A glutamate on a helix of the target, a DUF7674 domain-containing protein from Enterobacterales, hydrogen-bonds to the backbone of the starting nanobody's CDR2 loop.

Target sequence: MNKRIQEYVEELASFSDEISAELSTSVEYWKPEYPPVILLFSQLGKAIVRSILNLDENNKRILFQYIEAGMISDNDELAVAVATGLVEALVTATDDNQYLWEIIEKELGEKSKEHALAWKDFGQ

Starting nanobody: EVQLVESGGGLVQPGGSLRLSCAASGFPVSARFISWVRQAPGKGLEWIGRIQILGVPLYNPSLKSLVTISRDNSKNTLYLQMNSLRAEDTATYYCATGVTGQPGDIGFKYWGQGTTVTVSS

Modelled complex:
Amino acid sequence: MNKRIQEYVEELASFSDEISAELSTSVEYWKPEYPPVILLFSQLGKAIVRSILNLDENNKRILFQYIEAGMISDNDELAVAVATGLVEALVTATDDNQYLWEIIEKELGEKSKEHALAWKDFGQ
Amino acid sequence: EVQLVESGGGLVQPGGSLRLSCAASGFPVSARFISWVRQAPGKGLEWIGRIQILGVPLYNPSLKSLVTISRDNSKNTLYLQMNSLRAEDTATYYCATGVTGQPGDIGFKYWGQGTTVTVSS
């Protein structure tokens, strides 16, 4: 797992104890190797959904700005992991919960929302 | 339920070394960011550093040469090794956890009671 992705997931984990616990669990399971990147980002996306109602409004906004920064990153591996792993997991983890989806949709940045809505339409 | 207990403080001479321990209970030490923070008498809180979930420590740049943070998951304990201690390192040292977002933030939800380090000749 490259240094840019390691730094990204560490900062992402700083937003919620649920996210940090998920990162720790994945890292421990795959030791001595790193988790597969797309799988890890999917797991972190699911952890975001599990914690969304416990985040205050400011931290929630900053978290989703950070997701958007990953979507538009000039590091291709990171941008793909955010889009295909994390953002798509936000959609699938809320398939059965319209209330949570509406919270997430409101917070998603421009590129994140575009990808999420495209994924949501594709999975129909 | 989340508890942190610091130990290992005491009197040390200038130039000496000391290792502090932070025993965590109620959660695995590897599952959350735990920071070391200190408060010198009559001064504000100063963030020392934390260990990242992936195991790489982050330090306050002004303290980086003096400190080493490590973690022993089997003992559920975080350590702060301090070297080349000076009188200005006299402080109460805390470990703290709970979401604050950024490295260097000190608005933690859970704090230990602290352990006092006195650097004096």

All structures and binding outcomes here come from computation rather than measurement. Residues are numbered sequentially along each chain, not by an antibody scheme. Every change is made in the binder, and each design is compared with its parent, the best design so far.

What does Ala31Gln + Phe33Arg do to the starting nanobody?

Result: The design ranks far lower. In the parent's CDR1, the Ala31 backbone hydrogen-bonds to target Ser20 and Ala21, while Phe33 rests against target Ala13, Ser14 and Ser20. A charge may suit that small, neutral patch poorly, but the new design cannot be placed reliably.

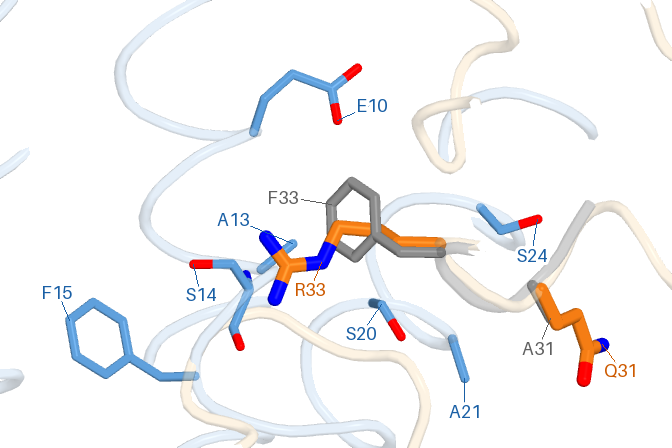
Phe33Arg + Ala31Gln overlaid on the parent's pose near target Ala13, Ser14, Ser20 and Ala21, with old side chains gray, new ones orange and target residues blue. In every panel, a dashed line is a polar contact in that particular model; the text follows the consensus of the predictions, so the two can differ.

How does Ser30His + Val99Tyr fare?

Result: Predicted affinity decreases. The parent's Ser30 has a backbone hydrogen bond with target Ser24, and Val99 in CDR3 only grazes target Ser14 and Asp17. Both replacements are bulkier and might crowd these approaches, although their contacts are uncertain.

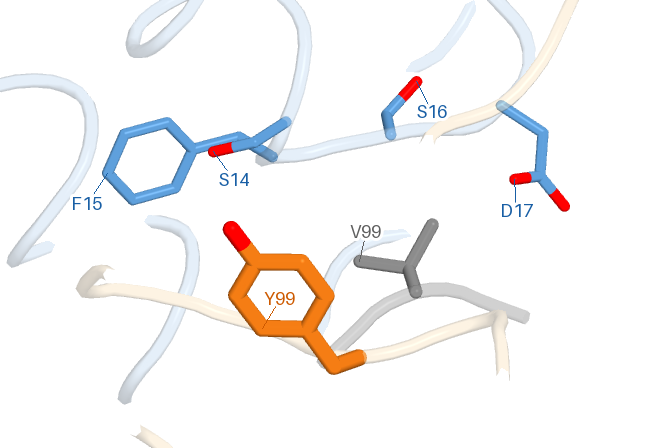
Val99Tyr beside target Ser14, Phe15, Ser16 and Asp17.

What follows from Ile53Leu + Gly101Ala?

Result: This design is predicted to bind much more weakly. In the parent, Ile53 nestles against target Ser20, Leu23 and Ser24, and the Gly101 backbone bonds to target Ser14. Leucine is just as hydrophobic but branches differently, so shape may matter at 53. Without a dependable pose, neither change can be singled out.

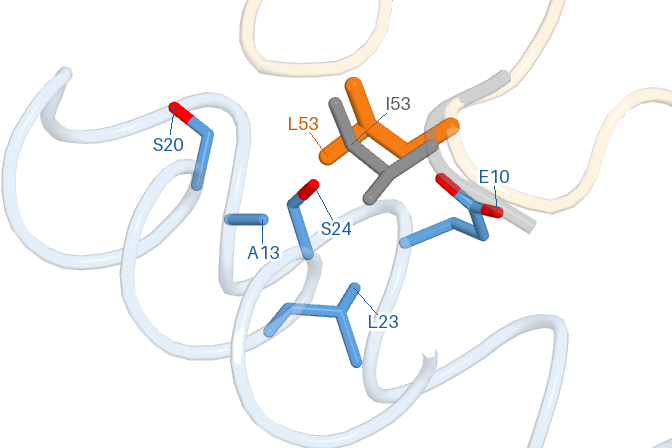
Ile53Leu among target Glu10, Ser20, Leu23 and Ser24.

Where does Arg32Lys + Gly101Tyr rank?

Result: It is about level with the parent, which is kept. Lys32 preserves arginine's salt bridge to target Asp17, as its positive charge would suggest. Tyr101 retains a backbone hydrogen bond with target Ser14 and reaches target Phe15, Asn59 and Ile62, so a large ring can fit here. The backbone-to-backbone bonds from position 101 to target Ser14 and from Ala31 to target Ala21 disappear, perhaps offsetting the added packing.

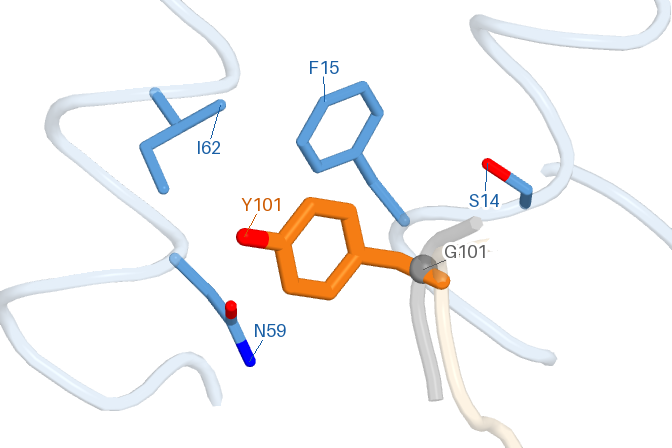
Gly101Tyr with target Ser14, Phe15, Asn59 and Ile62.

What is the effect of Arg32Ala + Gly55Leu?

Result: Predicted affinity decreases sharply. Alanine cannot form the salt bridge to target Asp17, and leucine adds bulk where Gly55 just brushes target Glu10. Either lost charge pairing or a strained CDR2 could be responsible; the model is too uncertain to say.

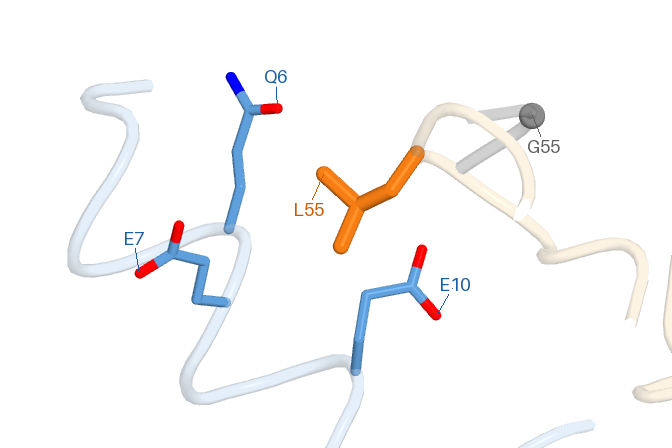
Gly55Leu overlaid on the parent's pose near target Gln6, Glu7 and Glu10.

How does Phe33Thr + Gln102Arg compare with the parent?

Result: It ranks far lower, with no trustworthy placement. Threonine is too small to cover target Ala13, Ser14 and Ser20 as the Phe33 ring does, whereas Gln102 has only slight contact with target Glu11 to lose. The missing ring is a plausible cause, though it is not tested alone.

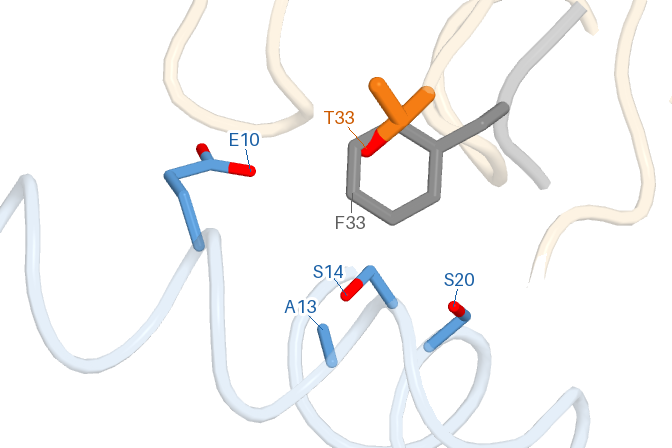
Phe33Thr facing target Glu10, Ala13, Ser14 and Ser20.

What happens with Ala31Thr + Arg50Tyr?

Result: Much weaker binding is predicted. The parent's Ala31 backbone lies close to target Ser20 and Ala21, where a branched side chain may fit badly. Arg50 only skims target Ser14, but replacing it removes a positive charge near an acidic helix. Neither idea can be checked against a reliable pose.

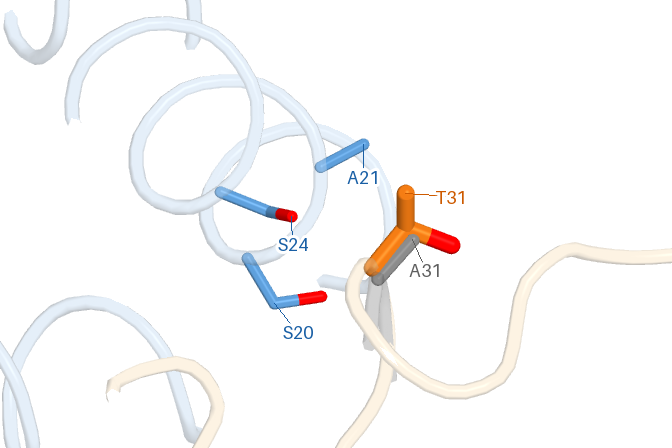
Ala31Thr overlaid on the parent's pose by target Ser20, Ala21 and Ser24.

What does Ala31Gly + Leu54Ile do?

Result: The design ranks far below the parent. Leu54 ordinarily touches target Met1, Gln6, Glu10 and Val27, with its backbone bonded to Glu10. Isoleucine branches nearer the backbone and could disturb this fit, while glycine may loosen CDR1. The new contacts are unresolved.

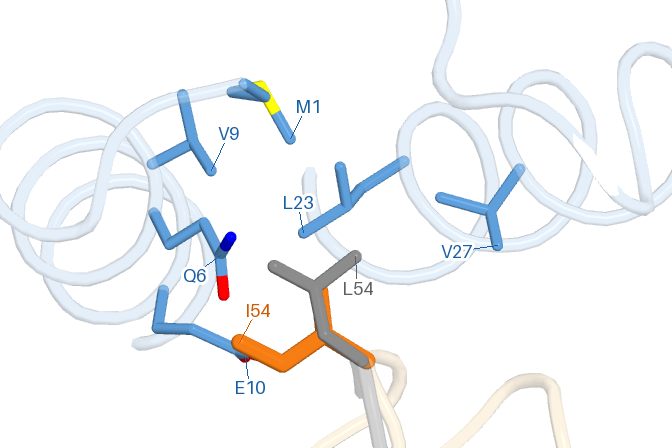
Leu54Ile overlaid on the parent's pose among target Met1, Gln6, Glu10 and Val27.

How does Arg32Gly + Ile53Tyr turn out?

Result: There is a large decrease in predicted affinity, and no clear binding arrangement emerges. Glycine gives up the charge that pairs with target Asp17. Tyrosine may also be too long for the space Ile53 fills beside target Leu23.

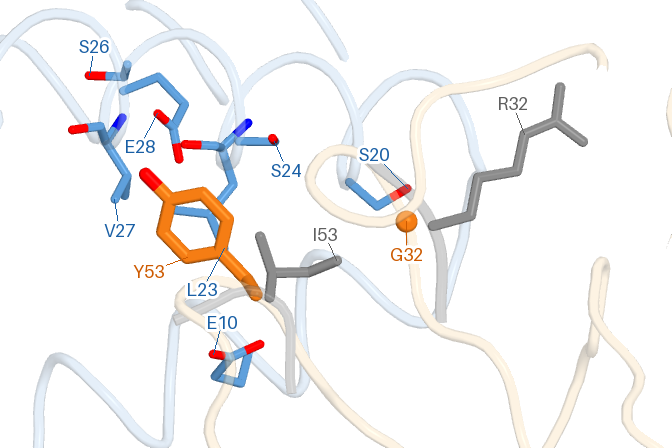
Ile53Tyr + Arg32Gly overlaid on the parent's pose near target Ser20, Leu23, Ser24 and Val27.

Where does Phe33Ile + Ile53Thr stand?

Result: It ranks far lower. The parent's Phe33 and Ile53 cover adjoining patches that meet at target Ser20. Removing the ring and making its neighbor smaller and more polar probably thins that cover, although the design's position on the target is uncertain.

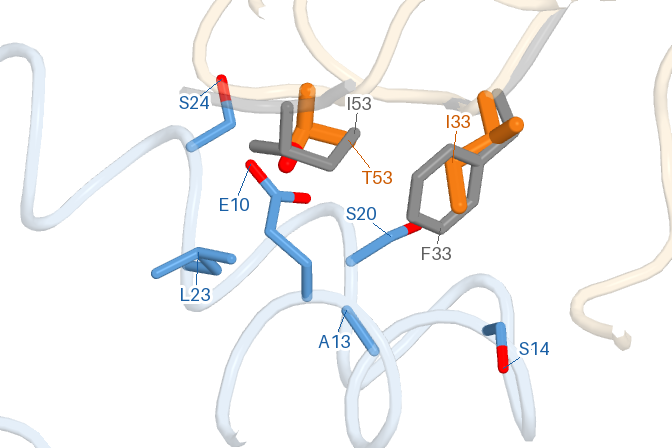
Phe33Ile + Ile53Thr overlaid on the parent's pose by target Ala13, Ser14, Ser20 and Leu23.

What comes of Arg32Leu + Gly101Thr?

Result: The design is predicted to bind more weakly. Leucine offers no charge to target Asp17, and threonine might distort the backbone that bonds to target Ser14. Size alone is an unlikely explanation at 101, since tyrosine fits there, but no reliable pose settles the matter.

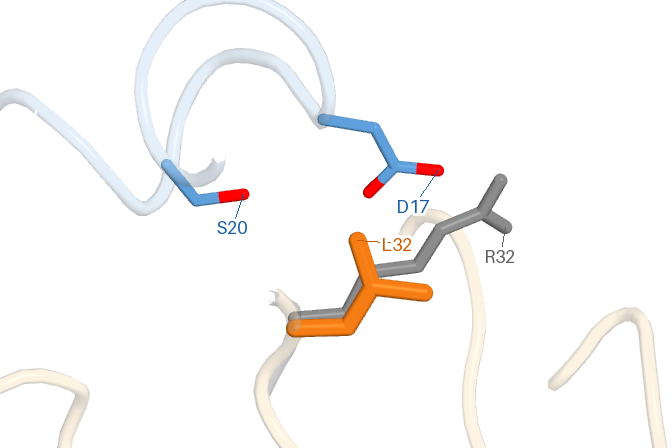
Arg32Leu next to target Asp17 and Ser20.

How does Ser30Asn + Ile53Trp affect the prediction?

Result: Predicted affinity decreases steeply. Both original residues meet target Ser24, Ser30 through a backbone hydrogen bond and Ile53 through packing. Tryptophan's broad ring could push the loops away from this helix, an inference the uncertain model cannot confirm.

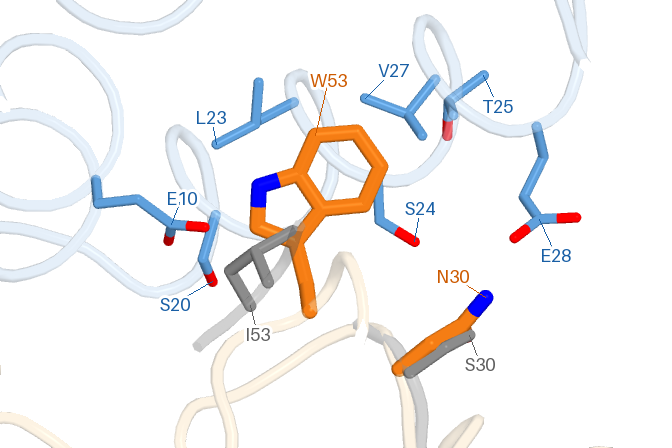
Ile53Trp + Ser30Asn overlaid on the parent's pose near target Leu23, Ser24, Val27 and Glu28.

What about Ile53Asn + Leu54Val?

Result: This pair ranks far lower and leaves the pose in doubt. In the parent, both residues supply hydrophobic packing while their backbones bond to target Glu10. Polar asparagine and shorter valine probably fill the surface around target Leu23 and Val27 less well.

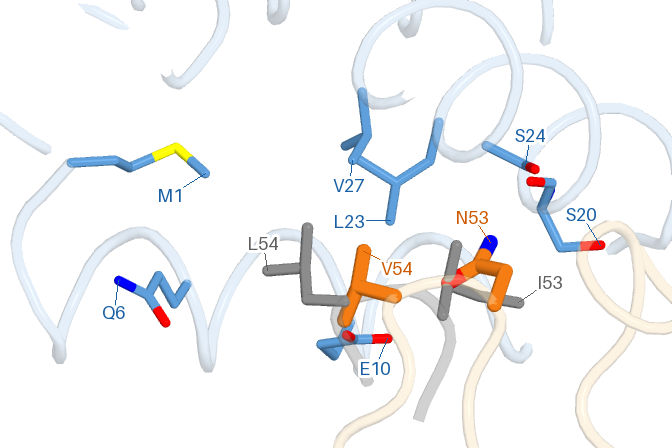
Leu54Val + Ile53Asn overlaid on the parent's pose by target Gln6, Glu10, Leu23 and Val27.

How does Phe33Leu + Gly101Ile perform?

Result: Binding is expected to be much weaker. The parent meets target Ser14 with both the Phe33 ring and the Gly101 backbone. Leucine lacks the flat aromatic face, and isoleucine, like threonine, branches close to the backbone. Either could matter, as the new contacts cannot be assigned.

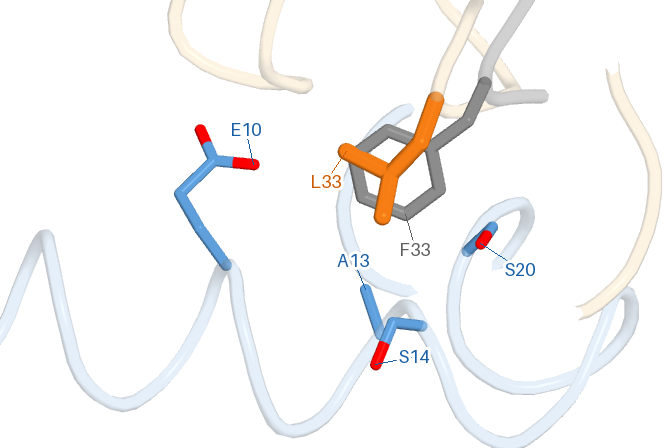
Phe33Leu opposite target Glu10, Ala13, Ser14 and Ser20.

What happens with Gln52Gly + Gln102Arg?

Result: The design ranks higher and becomes the parent. Where Gln102 hardly reaches target Glu11, Arg102 forms a salt bridge with it, hydrogen-bonds to target Ser14 and lies against Ser14 and Phe15. Gly52 gives up most of glutamine's contact with target Glu10, but Phe33 now touches that residue. Binder Arg50 also pairs with target Glu11 and Leu54 reaches target Val9, while the backbone bonds of binder Ser30 and Ala31 are lost.

Better charge pairing plausibly outweighs those losses. However, Gln102Arg also appears in the much lower-ranked design with Phe33Thr, so any benefit seems to depend on its surroundings, perhaps the Phe33 ring or the room left by Gly52.

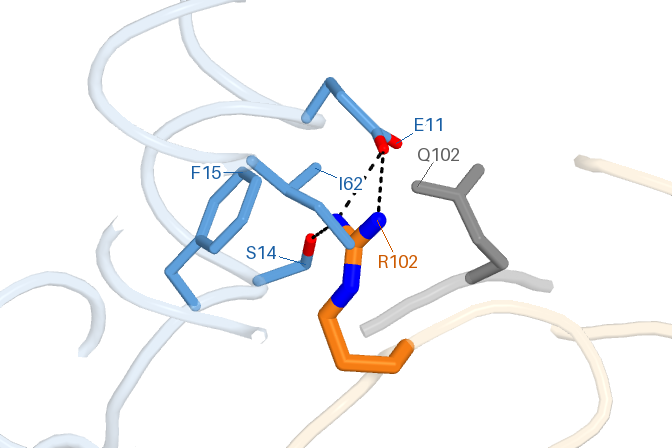
Gln102Arg with target Glu11, Ser14, Phe15 and Ile62.

What does Ile53Val + Leu54His do to this parent?

Result: Predicted affinity decreases greatly. Valine shortens the side chain lying against target Ser20, Leu23 and Ser24, and histidine puts a polar ring where Leu54 meets target Gln6, Val9 and Glu10. Poorer hydrophobic fit is a reasonable guess, with no secure pose to support it.

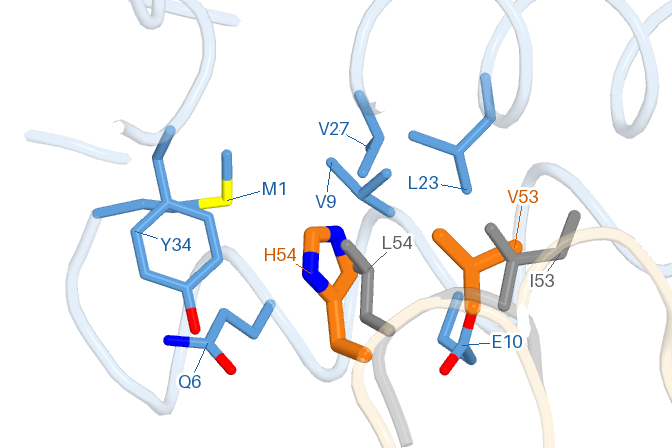
Leu54His + Ile53Val overlaid on the parent's pose near target Gln6, Val9, Glu10 and Leu23.

Where does Val56His + Val99Glu rank?

Result: The ranking is essentially unchanged, and the parent stays. His56 still touches target Glu10 but loses valine's backbone hydrogen bond to it. Glu99 extends the backbone bonding with target Asp17, and Arg32 regains its salt bridge there. These gains may be balanced by further losses in CDR2, where Gly55 no longer bonds to target Glu10 and Leu54 leaves target Val9.

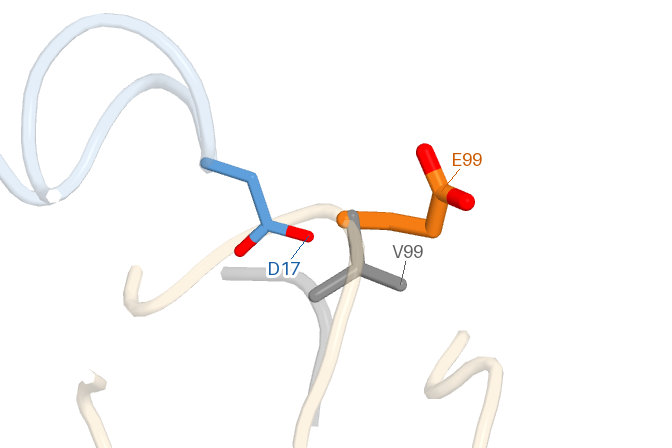
Val99Glu beside target Asp17.

How does Gly55Asp + Val56Ile fare?

Result: The design is predicted to bind more tightly, and both changes are kept. Ile56 holds valine's packing and backbone bond with target Glu10 and extends to target Gln6 and Glu7. Asp55 loses glycine's backbone bond to Glu10 and makes only glancing contact. Elsewhere, binder Thr100 settles against target Phe15, while Leu54 loses target Val9. Isoleucine's greater reach may explain the gain, though the changes are not tested separately.

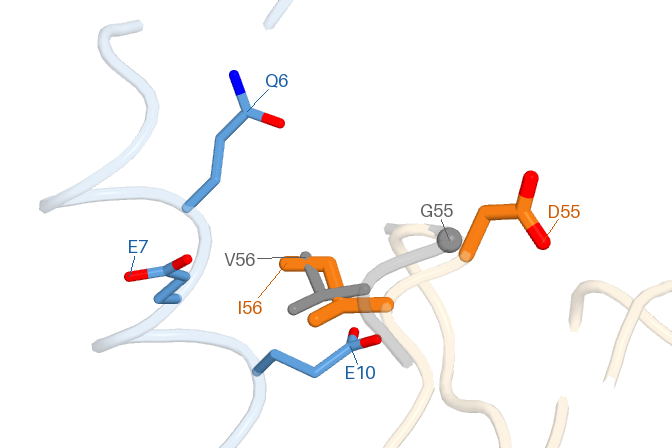
Val56Ile + Gly55Asp alongside target Gln6, Glu7 and Glu10.

The best design overall carries Gln52Gly + Gly55Asp + Val56Ile + Gln102Arg. It ranks far higher than the start, and its interface is predicted with moderate confidence.

Final sequence: EVQLVESGGGLVQPGGSLRLSCAASGFPVSARFISWVRQAPGKGLEWIGRIGILDIPLYNPSLKSLVTISRDNSKNTLYLQMNSLRAEDTATYYCATGVTGRPGDIGFKYWGQGTTVTVSS

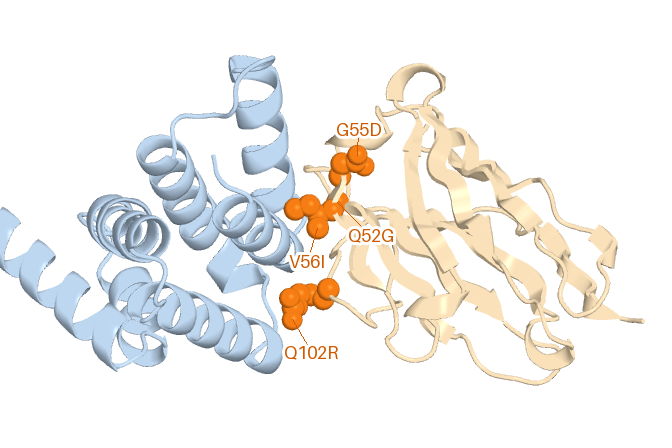
The whole final complex, with the target pale blue, the binder pale orange and side chains that differ from the start as orange spheres.

For this target, the predictions favor a binder that wraps the stretch from Gln6 to Ser24. Binder Phe33 lays an aromatic ring over target Ala13, Ser14 and Ser20. Ile53, Leu54 and Ile56 supply aliphatic packing while their backbones hydrogen-bond to target Glu10. Arginines at binder positions 50 and 102 pair with target Glu11, in a design with glycine at 52. CDR3 adds backbone bonds to target Ser14 and Asp17 and packing against target Phe15.

Some variation appears tolerable, including tyrosine at 101 together with lysine at 32. Every design that removes the positive charge at 32 ranks lower, although that residue is not among the final design's main contacts. Above all, the predictions argue against replacing Phe33, Ile53 or Leu54. Each replacement comes paired with another change, so individual blame is uncertain, but all such designs rank far lower, even those using closely related hydrophobic side chains.